Substitutions in a minibinder against a DAC domain-containing protein

The target, a DAC domain-containing protein from Gammaproteobacteria: MFLNVVIDKVNKGLPIGFTGLGIILIDEEIGSLPVSPLLSEIGFQSKLSDAKKIVDFLFSISNVTDERHDGFHIVSQKKGLSKISQYFSPTIPQDFNGTVFDVGARYRTAQYGSLYENVTSVIVVSQKGQISVAKDGCVELIVE

The starting 63-residue minibinder: NMPPAKTIRRYRRGRRSIRRQAARRGWSAEELQARLRHLRRMYIRVAEKSPDAAAVIAEIRSI

The two are predicted to dock like this:
């Protein structure tokens, strides 16, 4: 359901200066996810719980001119928009050198991040509007 | 701290996803096996943090 809102947003067209974005979709609570803020969170409060409003907001800040574009944003399916602009640092095993799938760091982060118990999926939208979903440690391109 | 049963269910689901992608994208047998081995390694690391780690790892290796 939330993914369909992201797909619809991309299909309506990307703004000039769009940076892409990463969304950590969780069930309810952040828990002990390995995230830390990239920006000061003083004064940040979000009451957005409607999926379309959340997606519209996240796309609006995903621009080269807005420092909030960086990192991953966290959306709770039960509680709505929880955090923005997080440095997401899931554990990457050291014995995975020499990767067969030479993708960028954002997609690797999403892949390993999708293994956390409270993470439903991680959605990655590229600068050009490609949409990938990481779930159960698997990354799948769903919109080219 | 994922429960053992959930770990196994998600691992099986991930394997099905990889096989489905292989069919859709026409991956070679070598590419398919490389991705399945990578998934197994990831889940072994997840299972190391679980209750009954040894039993969960053994089940992962048997699948």

The binder met the target with two helices. Helix 1 ran past the acidic residues E117, D136 and E140 and the strand bearing C138. Helix 2 lay against a more hydrophobic surface, formed by Y112 and L115 of a target helix and the loop residues P93, F96 and F101. Throughout, residues numbered up to 63 are the binder's, and higher numbers are the target's. All structures, and all verdicts on binding, came from computation rather than measurement.

1. With N1G+R45H, predicted binding got better than that of the starting design. On helix 2, R45 had packed against P93 and formed a salt bridge with D95; histidine gave up the bridge and lay against P93 and F96, plausible partners for a flat ring. Position 1, in the terminal loop, only grazed E117 either way. Neither substitution could be credited alone, and both were carried forward as the working design.

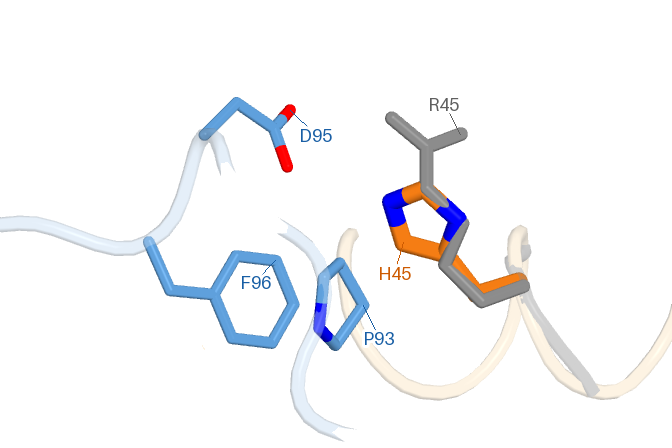
R45H beside P93, D95 and F96, with the old side chain gray, the new one orange and the target's residues blue. Throughout, dashed lines are the polar contacts of just the one model drawn; the text follows the consensus of the predictions, so the two can differ.

2. The effect of R10F+R25V on computed binding was a large reduction. On helix 1, R10 had hydrogen-bonded to the backbone of S114 and Y116 and paired with D136, none of which a phenyl ring can do. R25, farther along, had only brushed E140 and L141. The variant could not be placed with confidence, so blaming position 10 was an inference from the old contacts.

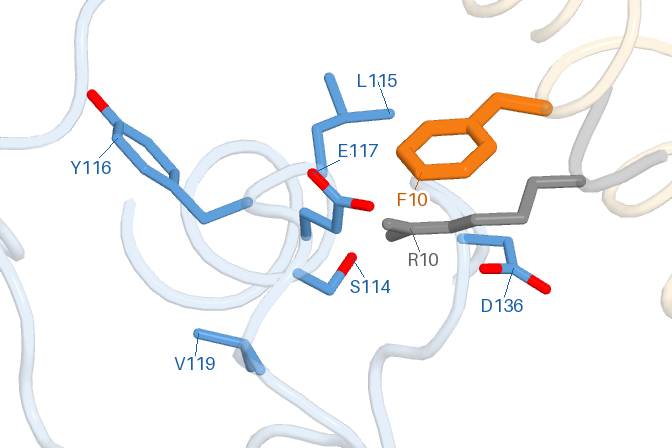
R10F with the target's S114, Y116 and D136.

3. In the model, binding after M42L moved downward. M42, on helix 2, had reached F96, Q111, Y112, L115 and G137. Leucine kept F96, Y112 and L115 but lost Q111 and G137, and small gains elsewhere did not compensate. The longer, unbranched methionine probably fitted this pocket more completely.

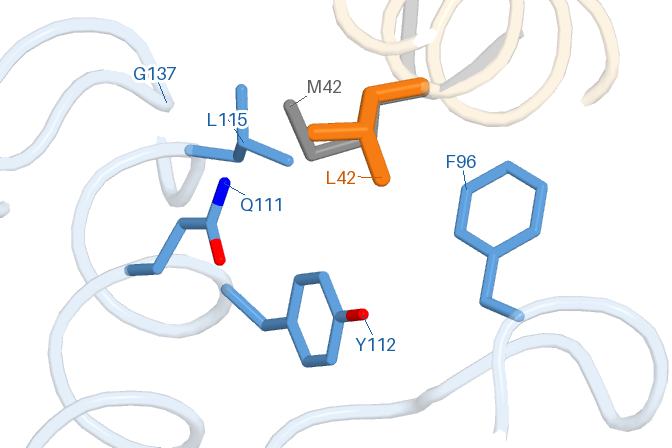
M42L among F96, Q111, Y112, L115 and G137.

4. The Q21H+R24N variant was predicted to be much the weaker binder. Both positions lay on helix 1, facing the target strand. Q21 had hydrogen-bonded to the backbone of V139 and packed against E140, while R24 had formed a salt bridge with E140. Histidine scarcely reached E140 and L141, and asparagine made no lasting contact. Either loss, or both, could have been responsible.

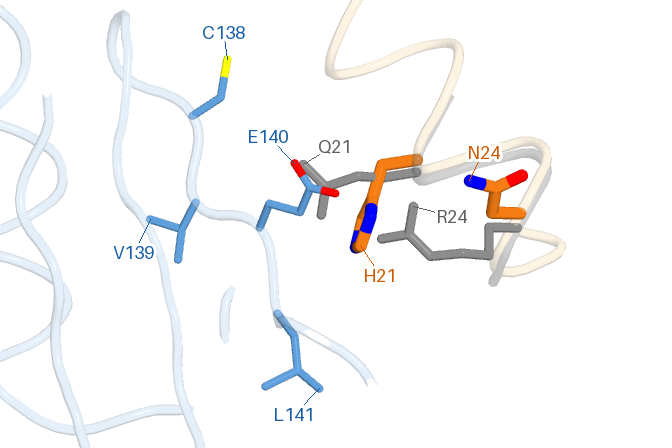
Q21H+R24N beside V139, E140 and L141.

5. With R13V, modelled binding got far worse. From helix 1, R13 had packed against D136 and formed a salt bridge with it, despite the nearby positive charge of K135. The short, uncharged valine only grazed D136. Since this substitution came alone, it suggested that the pairing outweighed any repulsion from K135.

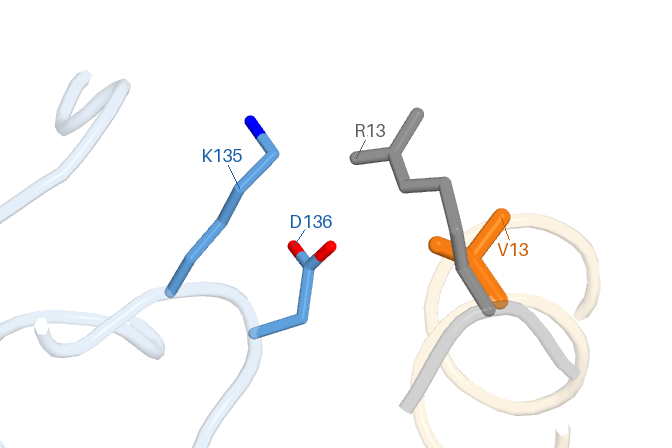
R13V next to K135 and D136.

6. The predicted effect of R13Y+I18A was a steep drop in binding. Tyrosine, though large, lacked the charge to pair with D136 and hardly met it. Alanine, also on helix 1, withdrew most of the packing that I18 had provided against C138. Helix 2 gained some contacts, including a hydrogen bond from K49 to T91, but M42 lost F96. The cost could not be divided between the substitutions.

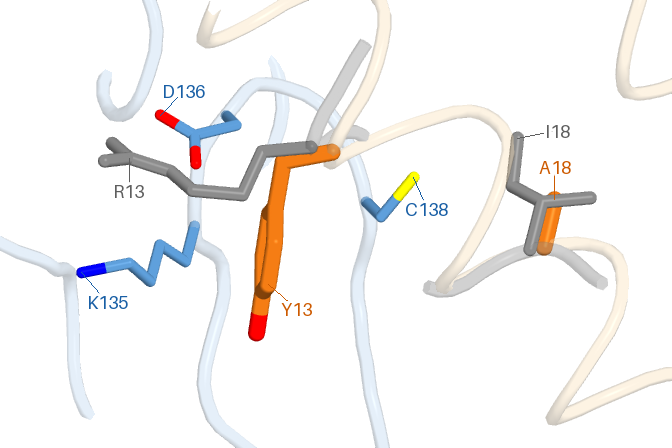
R13Y+I18A with K135, D136 and C138.

7. After R13I+R41A, computed binding moved sharply downward. Isoleucine, like valine, all but lost D136, and alanine on helix 2 removed most of the packing of R41 against F96. The binder shifted, and K6 and R10 lost hydrogen bonds to the target backbone, while R20 lost a salt bridge with E140. The missing arginine at 13 was a likely cause, though R41A may have contributed.

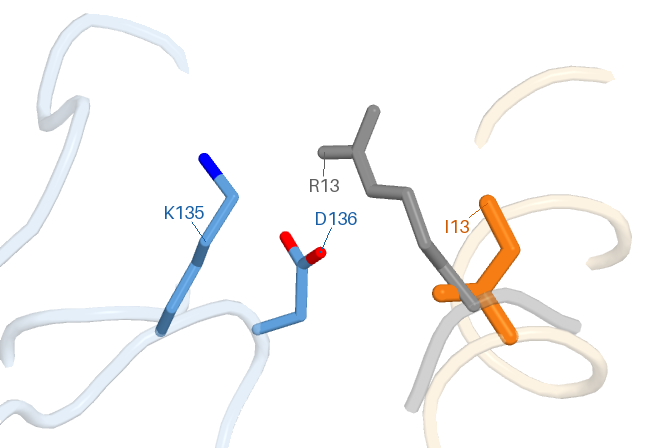
R13I beside K135 and D136.

8. The S17R+M42L variant was expected to bind more weakly than the working design. S17, on helix 1, had packed against C138; arginine kept that contact and added a salt bridge with D136, but also pressed against the like-charged K135. Leucine again fell short of Q111 and G137, and H38 lost its hydrogen bond to Y112. The outcome resembled M42L alone, so the new bridge brought no evident rescue.

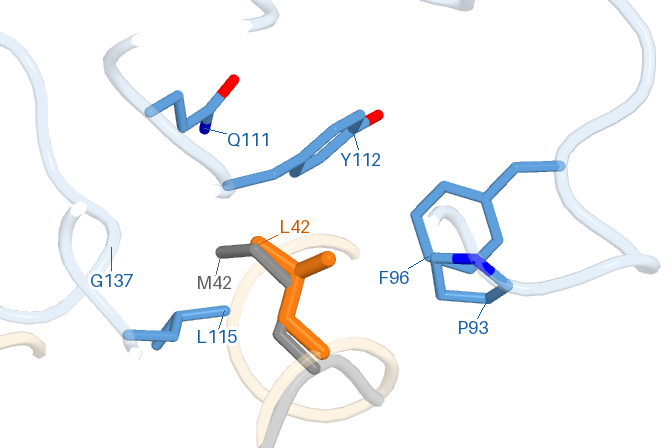
M42L with F96, Q111, Y112, L115 and G137.

9. When it came to R13E, predicted binding got worse. Glutamate could not pair with the acidic D136 and made only glancing contact with it, and K6 lost its hydrogen bond to the E117 backbone. This again pointed to the value of the salt bridge, although the contacts did not explain why reversing the charge cost less than valine had.

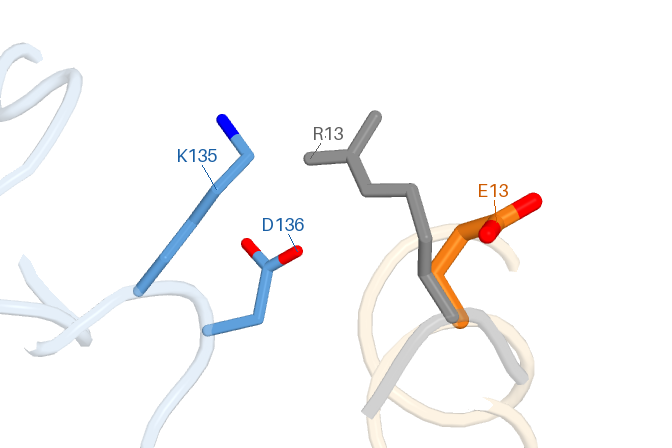
R13E near K135 and D136.

10. The modelled effect of P3S+G14S was a large loss of binding. P3, in the terminal loop, had grazed E117, and serine made no steady contact. On helix 1, G14 had just skimmed D136 and C138; serine there gained a hydrogen bond to the D136 backbone. However, K6 and R10 lost their hydrogen bonds to E117 and Y116, respectively. A side chain at 14, or a looser loop without proline, may have unsettled that end of the helix.

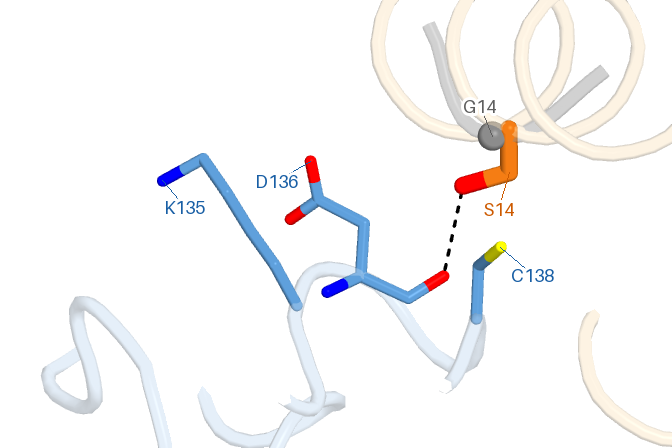
G14S beside K135, D136 and C138.

11. According to the model, binding after S17T+L39A moved downward. Threonine retained the packing against C138 and extended it to E140. On helix 2, L39 had rested against G137, whereas alanine made no lasting contact. A glycine leaves room for a partner's side chain, so the vacated space was a plausible explanation, though neither substitution was tested alone.

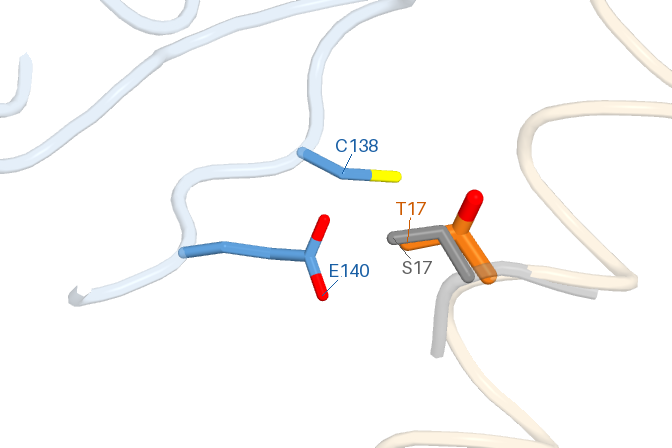
S17T with C138 and E140.

12. The G14K+R25Q variant came out as a far weaker binder in the prediction. No reliable bound arrangement emerged, so its contacts could not be read. G14 and R25 had both made only marginal contact, but a long lysine might not have fitted where glycine passed D136 and C138. Position 25 had also changed in design 2, the other unplaceable variant, so it could not be dismissed.

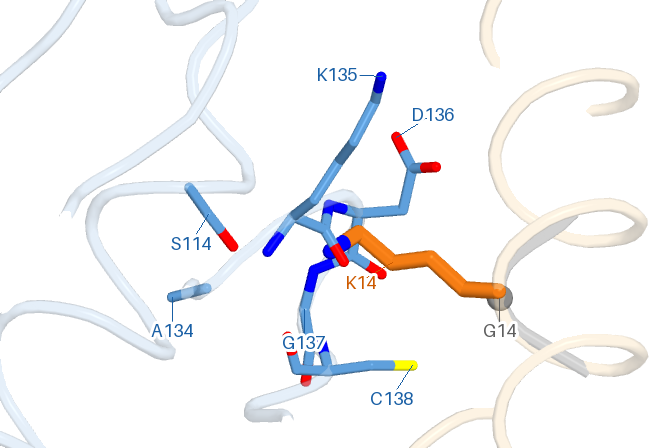
G14K laid onto the earlier design's pose, with K135, D136, G137 and C138.

13. With R10N, computed binding got much worse. Asparagine lost the hydrogen bonds to S114 and Y116 and the salt bridge with D136, and merely brushed D95 in a shifted pose. K6 also lost its bridge with E117, and H38 its packing against F96. Polarity alone was evidently not enough: the reach and charge of arginine seemed to hold the binder in register.

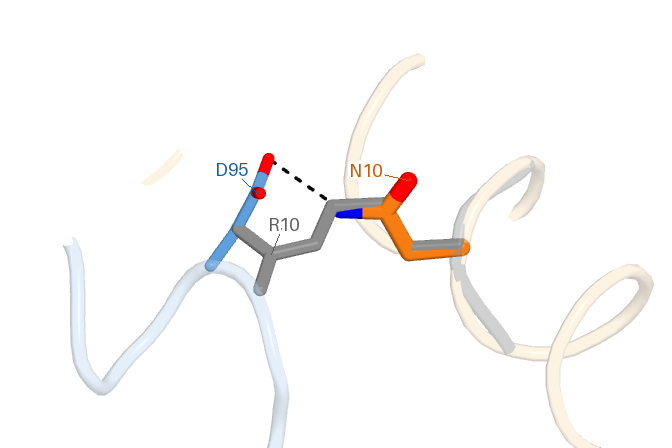
R10N near D95, with the old binder laid onto the new pose.

14. The effect of P3K+L39Y on predicted binding was a severe reduction. Lysine at 3 found no steady partner. Tyrosine at 39 kept the packing against G137 and added a hydrogen bond to the D136 backbone, yet K6 and R10 lost the same hydrogen bonds as in design 10. Both designs had removed P3, which made the proline a suspect, but the bulkier ring could equally have displaced the helices.

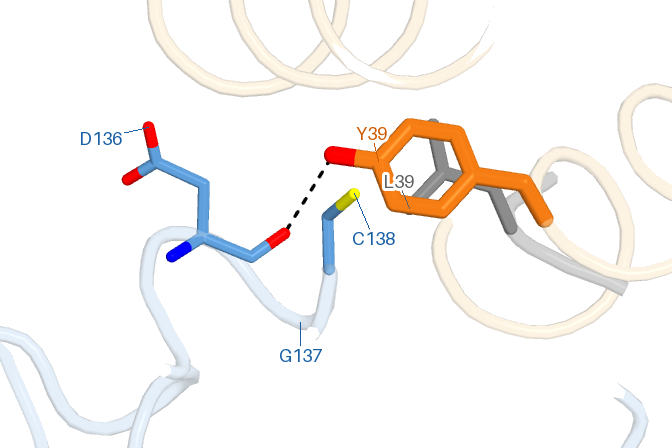
L39Y beside D136, G137 and C138.

15. In the model, binding after Y43W moved upward. Y43, on helix 2, had packed against L115 and D136 and hydrogen-bonded to the D136 backbone. Tryptophan did all the same things, while R10 lost some packing against D136, so the contacts alone did not explain the gain. The larger indole may have filled the space better while still offering a hydrogen-bond donor. Y43W joined the working design.

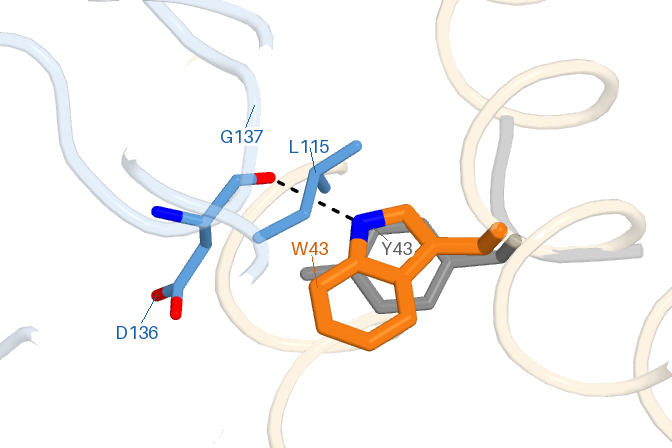
Y43W with L115, D136 and G137.

16. The R24E+A29P variant was predicted to bind neither more strongly nor more weakly. Glutamate at 24 turned the salt bridge with E140 into a meeting of like charges, and position 29, on helix 2, had no steady target contact as either residue. Unless proline masked a loss, the bridge mattered little, which cast more suspicion on Q21H in design 4. The pair was not kept.

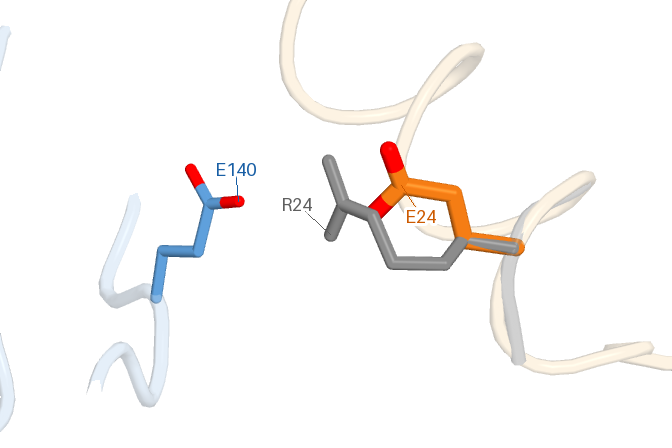
R24E next to E140.

17. With H45R, modelled binding stayed about where it was. In the working design, H45 had hydrogen-bonded to T91 and packed against P93. Arginine kept P93 and exchanged the hydrogen bond for the original salt bridge with D95. The two appeared interchangeable here, leaving the source of the gain in design 1 uncertain. Histidine stayed.

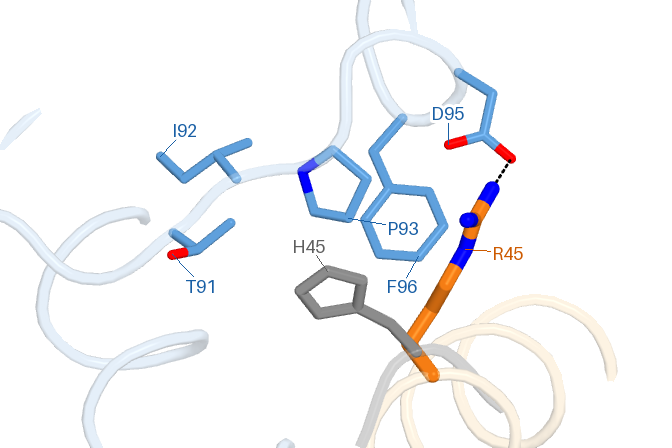
H45R with T91, P93, D95 and F96.

The best design overall was design 15, carrying N1G+R45H+Y43W. It was predicted to bind far better than the start, with a confidently modelled interface.

Its sequence: GMPPAKTIRRYRRGRRSIRRQAARRGWSAEELQARLRHLRRMWIHVAEKSPDAAAVIAEIRSI

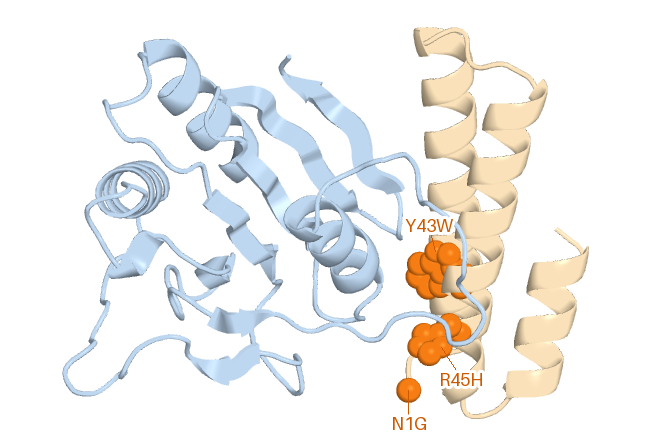
The whole final complex, with the target pale blue, the binder pale orange and the side chains that differ from the start as orange spheres.

For this target, the predictions favored a binder built around D136 and the hydrophobic surface beside it. Helix 1 needed arginine at 10 and 13, both pairing with D136, with R10 also reaching the backbone of S114 and Y116. Helix 2 did best with methionine at 42, against Q111, Y112, L115 and G137, and tryptophan at 43, against L115 and D136. Position 45 accepted histidine or arginine, and the charge at 24 seemed dispensable. K6 against E117, H38 against Y112 and V46 against L115 supported the interface but were never varied.

The predictions argued against neutral or acidic replacements at 13, neutral ones at 10, and leucine at 42. More tentatively, since these were changed only in pairs, they favored keeping P3, G14, I18, Q21, R25, L39 and R41. A new hydrogen bond or salt bridge was no guarantee of better predicted binding when established contacts were lost alongside it.